User: The target is a PadR family transcriptional regulator from Bacillales: MEFVILGLLLLRDLTQYEIKSILERKVSPFYSASLGSIQAALKKLESGGHADRQEVVQGGRRKLVYAISDEGKRHFLDWMKADVPP

The starting nanobody, numbered sequentially along its chain, is: QVQLVESGGGLVQAGGSLRLSCAASGRTDDILSMGWFRQAPGKERDIVAAILLAGSGTYYADSVKGRFTISRDNAKNTVYLQMNSLKPEDTAVYYCNALEPDDSDDDDLVSWGQGTQVTVSS

In silico complex, binder last:
């Protein structure tokens, strides 16, 4: 979960609801991305310094937007390179 | 299971252009993002560009910003890398990849193509 979320955050800053929407639109009928599991993964990424949470006010509403940190970018790319075929 | 096939590589003079293509086949409905990496001889494989397939979002390495453009064909599960103003330092094998949804095994989340050689002569 964490590395997939990092991969999405590399491409765009996202709310937890946007992450859920992306995963549910692209996932097989047997995969379920609960909001609770997404929140747990985001908490781990934030506490590990790999993602930052930002409060954004839009249309008078407050939103929590997650952005990948420089450390999170390196962590994701290192993970991607570890899966390189010979 | 996703299979990726790159095409469009070749030999080009500095200042020239190439367009790379990566066609995905198999279980393509689950692909979250696709991207391009490159590897020069004796170097690590490095990211070039990536694109979100579910919505909008792109990433470019600083060394290629303004020269390379990643795009996609929504109907064909194909991504393109338009490479303009090519330099000799862009010489590398270019690899396409695809990121798939999380499962219990992180090693199965990424698919790679075979690579296509790009050579830029001075």

Model: All structures and binding effects here are computed, and would take experiments to confirm.

User: Categorise this candidate as affinity-enhancing, reducing or neutral: L to I at position 53, T to L at 58, L to V at 99 and D to T at 102.

Model: Strongly affinity-reducing in prediction, against the starting design as reference. Originally, binder T58 and D102 hydrogen-bond to the backbone of target L11 and M1 respectively, while binder L99 rests on target G7. The candidate has no reliable pose, and no single substitution can be blamed.

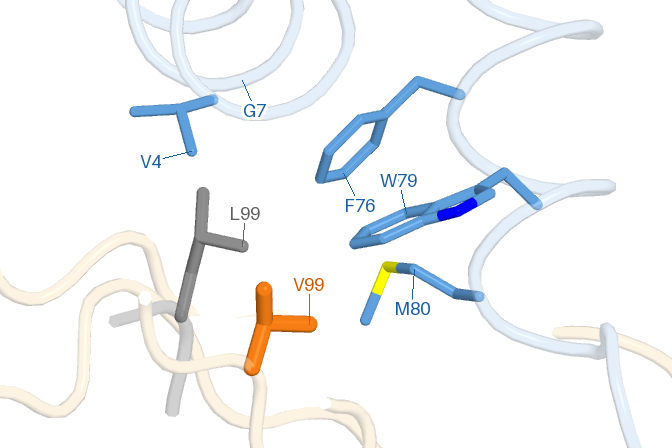
L to V at position 99, old side chain gray and new orange, with target V4, G7, F76, W79 and M80 in blue. Throughout, dashed lines are the polar contacts of just the one model drawn; the text counts only contacts that most of the models share.

User: Does D to I at position 106 impair binding?

Model: Yes, predicted binding is severely impaired. Binder D106 in CDR3 lies against target W79. Isoleucine might seem a good partner for that ring, but no dependable complex emerges, so perhaps this loop position prefers something less hydrophobic or unbranched.

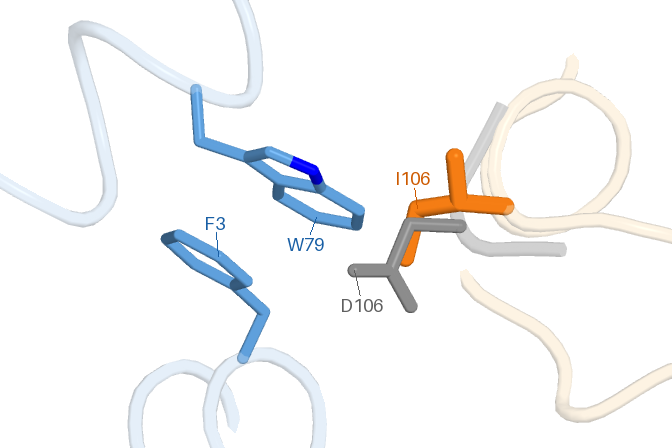
D to I at position 106, overlaid on the reference pose, with target F3 and W79.

User: Is binding diminished with I to W at position 51?

Model: Yes, greatly diminished in the model. Binder I51 only grazes target L11, and the variant cannot be placed with confidence. The bulky indole may disturb CDR2 in this design.

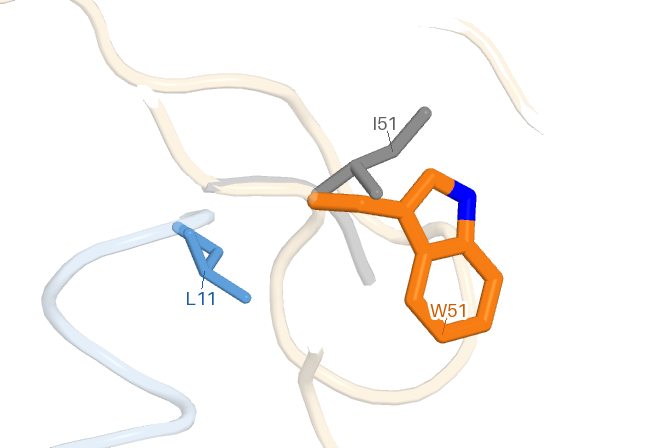
I to W at position 51, overlaid on the reference pose, with target L11.

User: Does I to Y at position 31 make a better binder?

Model: No, it is predicted to be much worse. Binder I31 in CDR1 brushes target K26, and tyrosine leaves the binding geometry uncertain. So faint a contact does not explain the loss.

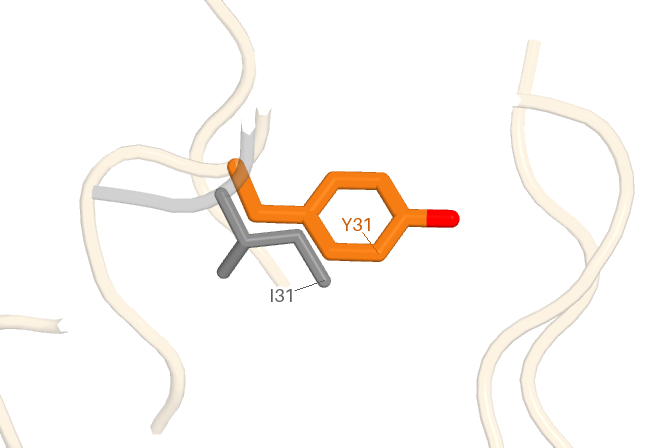
I to Y at position 31, with no target residue near enough to draw.

User: With S to R at position 56, does the binder become less sticky?

Model: No, it is expected to be about equally sticky, so the reference stays. Both side chains just reach target R12 from CDR2, probably too loosely for the added like charge to matter.

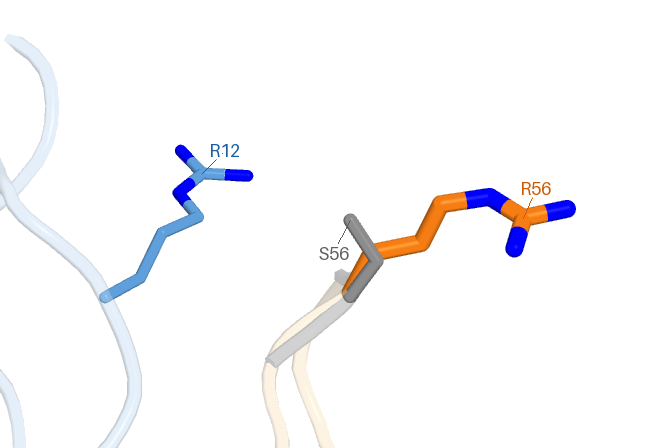
S to R at position 56, with target R12.

User: How would you categorise R to W at position 27, I to Y at 31 and Y to H at 59?

Model: As sharply reducing computed affinity, with no credible pose. In the reference, binder Y59 packs against target L10, and binder R27 skims target S28. Tyrosine at 31 already fails alone, so the other two substitutions cannot be judged.

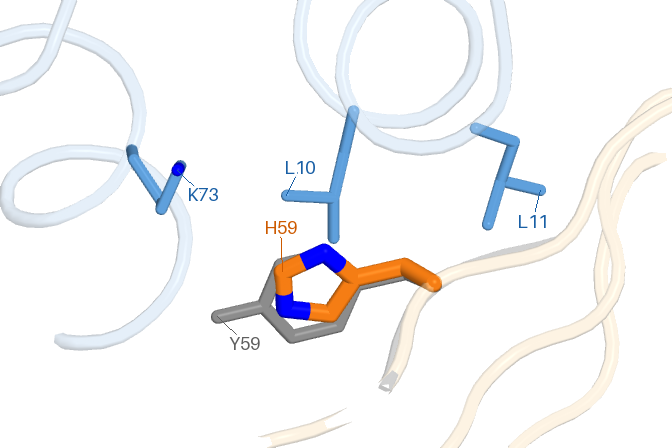
Y to H at position 59, overlaid on the reference pose, with target L10, L11 and K73.

User: Is binding impaired by I to T at position 31, S to G at 33, L to V at 53 and A to R at 54?

Model: Yes, modelled binding is badly impaired, and the pose is unresolved. Binder A54 originally sits against target K26, which binder I31 and L53 touch lightly. Arginine could be repelled by that lysine, though any of the four may contribute.

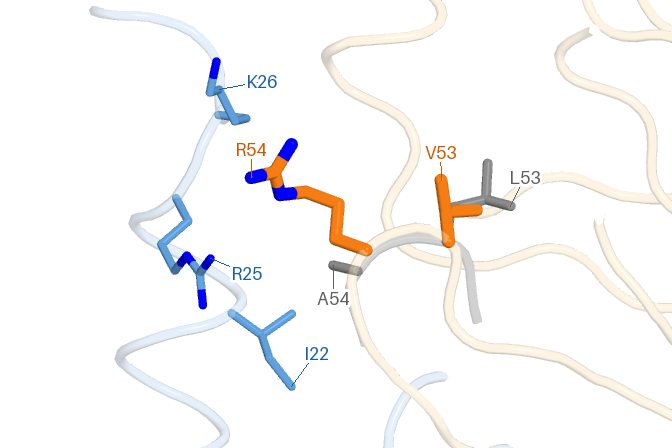
A to R at position 54 and L to V at 53, with target I22, R25 and K26.

User: Does binding diminish with A to S at position 54, L to P at 99, D to P at 106 and V to I at 110?

Model: Yes, predicted binding falls steeply. Binder L99, D106 and V110 meet target G7, W79 and M80 respectively, whereas the candidate finds no convincing placement. Two prolines may bend CDR3 away from a suitable shape.

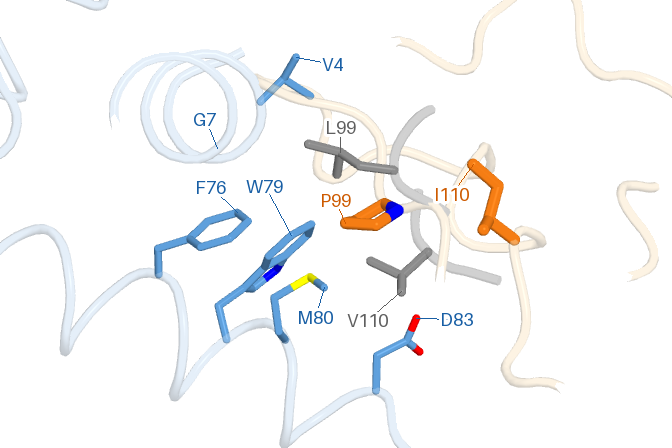
L to P at position 99 and V to I at 110, overlaid on the reference pose, with target G7, F76, W79 and M80.

User: Does D to P at position 103 make this a better binder?

Model: Yes, in prediction it does, and it becomes the reference. Binder D103 has no lasting contact, while proline packs against target Y31. Binder L32 and L99 also gain target V4, and the latter reaches target F76. Proline's nonpolar ring suits an aromatic neighbour and may steady the loop.

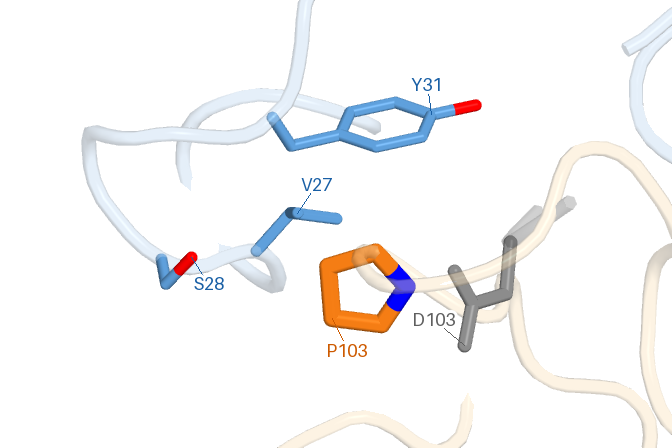
D to P at position 103, the old binder overlaid on the new pose, with target V27, S28 and Y31.

User: Is the binder less sticky with S to I at position 33, A to D at 54, P to F at 101 and D to E at 108?

Model: No, it is modelled as stickier, and all four carry forward into the reference. Binder I33 packs against target G7 and L11, where serine hardly reached. Binder F101 keeps target V27 and adds V4 and Y31. The longer binder E108 hydrogen-bonds to the target backbone from M1 through V4, where aspartate bonded only to V4; an acid suits the exposed amides at a helix's start. Binder D54 stays loosely near target R25.

Together these apparently outweigh losses that include the backbone bond from binder T58 to target L11, but none earns the credit alone.

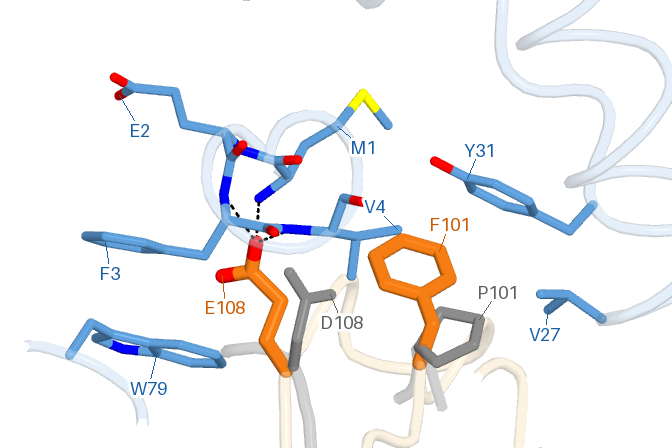
D to E at position 108 and P to F at 101, with target M1 through V4, V27, Y31 and W79.

User: Categorise D to E at position 30, I to S at 33, L to V at 99 and F to N at 101.

Model: Heavily affinity-reducing, by prediction, with no trustworthy pose. Three hydrophobic binder residues shrink or turn polar: I33 on target G7 and L11, L99 on target F76 and W79, and F101 on target V4, V27 and Y31. Lost nonpolar packing is a plausible cause.

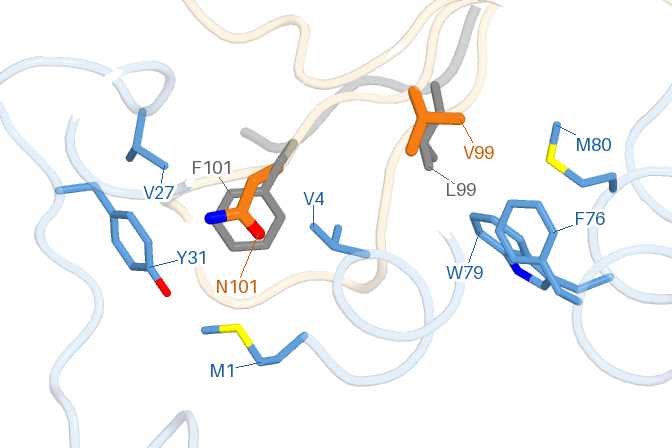
F to N at position 101 and L to V at 99, with target V4, V27, Y31, F76 and W79.

User: Does I to Y at position 51 impair binding?

Model: No, computed binding is left intact, and the reference is unchanged. Either residue only skirts target L11, and a new hydrogen bond from binder S56 to target R12 brings no clear benefit. Tyrosine may fit more easily than tryptophan, but the surrounding design also differs from that earlier candidate.

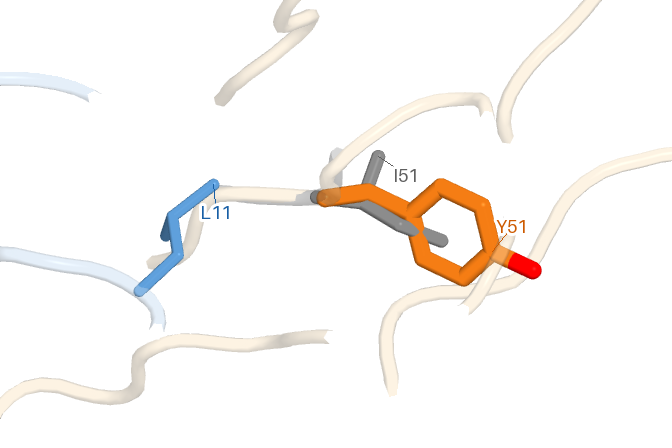
I to Y at position 51, with target L11.

User: Is binding diminished with L to I at position 32, L to N at 52 and F to P at 101?

Model: Yes, greatly, according to the prediction. Binder position 32 gains target V4 and L8, but position 101 loses target V4, and binder Y59 loses its hydrogen bond to target K73. Binder N52 still meets target L11, setting a polar amide against a hydrophobic side chain, which may be costly.

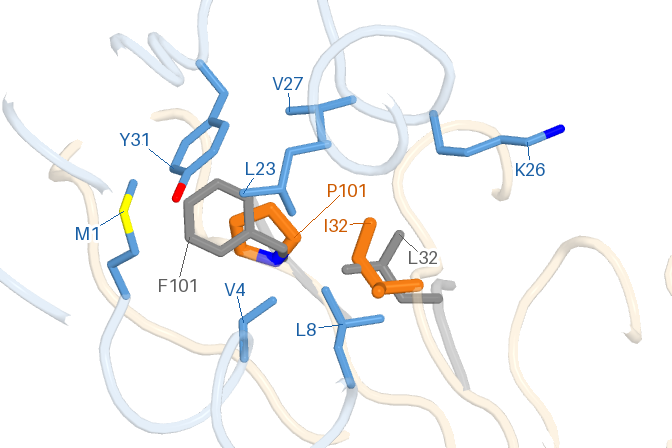
L to I at position 32 and F to P at 101, with target V4, L8, K26, V27 and Y31.

User: Do D to E at position 54, S to G at 56, L to F at 99 and V to A at 110 make a better binder?

Model: No, a worse one in the model. Binder F99 adds target F3 and V4, and binder E54 meets target K26. However, binder A110 loses target W79, and binder F101 loses target V27. The larger ring at 99 may displace its neighbours while alanine leaves a gap.

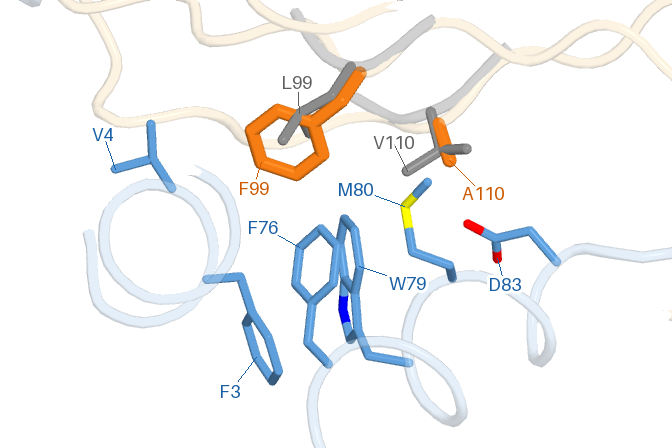
L to F at position 99 and V to A at 110, with target F3, V4, F76, W79 and M80.

User: Does the binder become less sticky with D to S at position 30, D to S at 54, F to G at 101 and E to D at 108?

Model: No, predicted stickiness is about equal, and the reference holds. Binder G101 scarcely reaches target V4 and V27, and binder D108 keeps none of glutamate's steady contacts. The contacts do not explain this tolerance, which cautions against calling binder F101 or E108 essential.

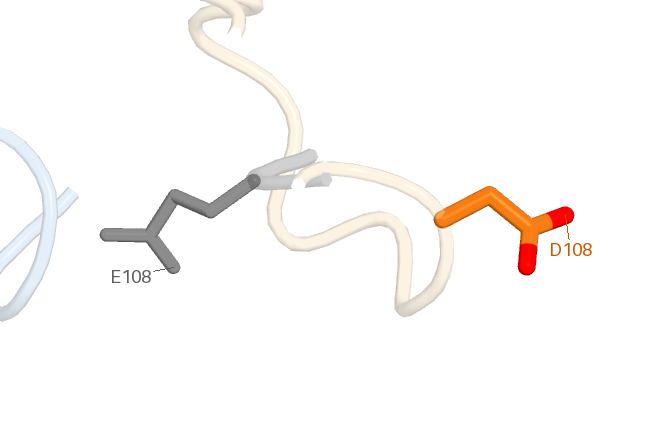
E to D at position 108, the old binder overlaid on the new pose, with no target residue near enough to draw.

User: Which category fits F to L at position 101?

Model: Affinity-neutral, as computed, so the reference keeps phenylalanine. Leucine covers the same target V4, V27 and Y31, suggesting that this patch does not require an aromatic ring.

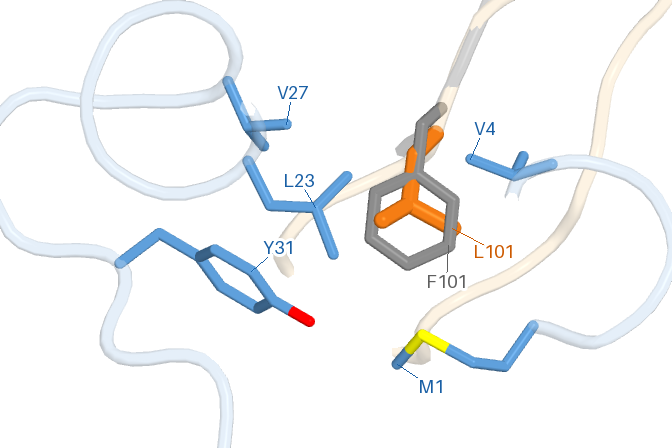
F to L at position 101, with target V4, L23, V27 and Y31.

User: Do D to S at position 30, I to P at 33 and L to K at 53 impair binding?

Model: Yes, expected binding is severely impaired. Binder P33 keeps target L11 but loses G7, and binder K53 presses against the like-charged target K26. Binder position 30 remains peripheral. Backbone strain from proline and charge repulsion are both possible causes.

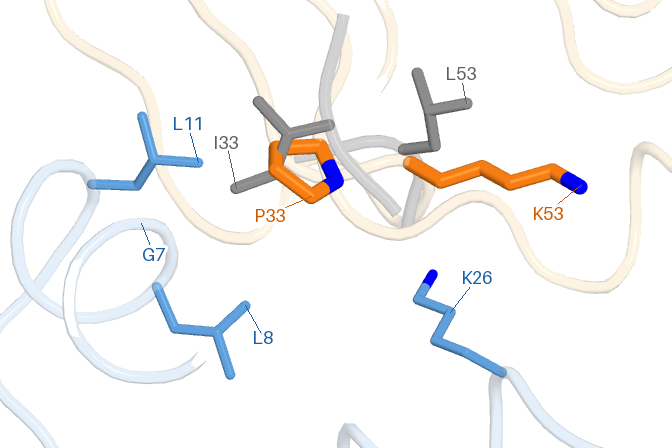
I to P at position 33 and L to K at 53, with target G7, L8, L11 and K26.

User: Is binding diminished with L to W at position 53, G to S at 57 and D to G at 106?

Model: No, predicted binding is enhanced, making this the reference. Where leucine only grazed target K26, binder W53 lies against target R25 and K26, whose long, positive side chains suit an aromatic face. Binder S57 gains a hydrogen bond to target R12, and the backbone of binder D29 gains one to target K26. Binder G106 gives up only faint contacts. The three contributions cannot be separated.

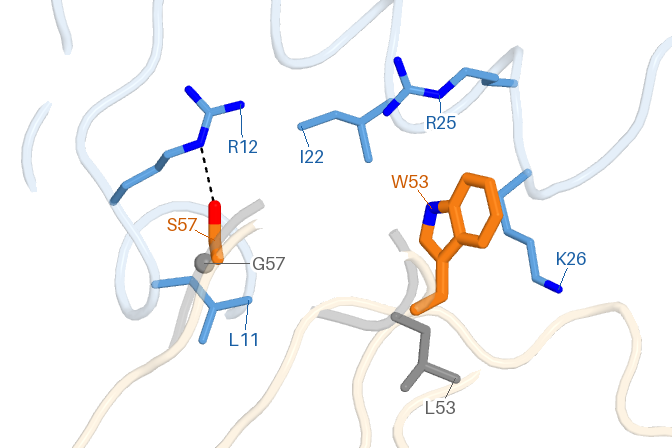
L to W at position 53 and G to S at 57, with target L11, R12, R25 and K26.

User: Which design is best overall?

Model: That last candidate, predicted to bind far better than the start: QVQLVESGGGLVQAGGSLRLSCAASGRTDDILIMGWFRQAPGKERDIVAAILWDGSSTYYADSVKGRFTISRDNAKNTVYLQMNSLKPEDTAVYYCNALEFDPSDGDELVSWGQGTQVTVSS

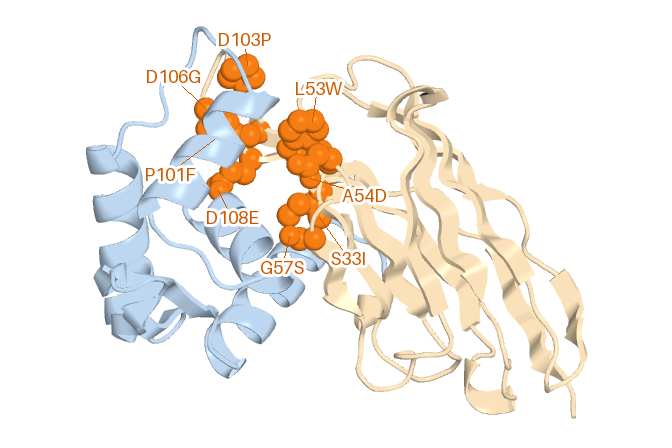
The final complex, target pale blue and binder pale orange, with side chains that differ from the start as orange spheres.

User: What does this target want from a binder?

Model: The predictions favor hydrophobic cover for its helices: binder I33 and L52 on target L11, L99 and V110 around target W79, and framework F37 and I47 on target L77. Binder P103, beside target Y31, is the only gain isolated by a single substitution.

Around that core, they favor an aromatic binder W53 and acidic D54 at target R25, a small polar S57 bonding to target R12, Y59 bonding to target K73, and E44 paired with target K81. Binder E108 caps the target's first helix and binder position 101 accepts F or L, though one candidate loses most contacts at both without clear cost.

They disfavor Y at binder position 31, W at 51 and I at 106, each tested alone in the starting design. Less certainly, since these come in combinations, they discourage positive charge at 53 or 54, a polar residue at 52, valine or proline at 99, and giving up isoleucine at 33.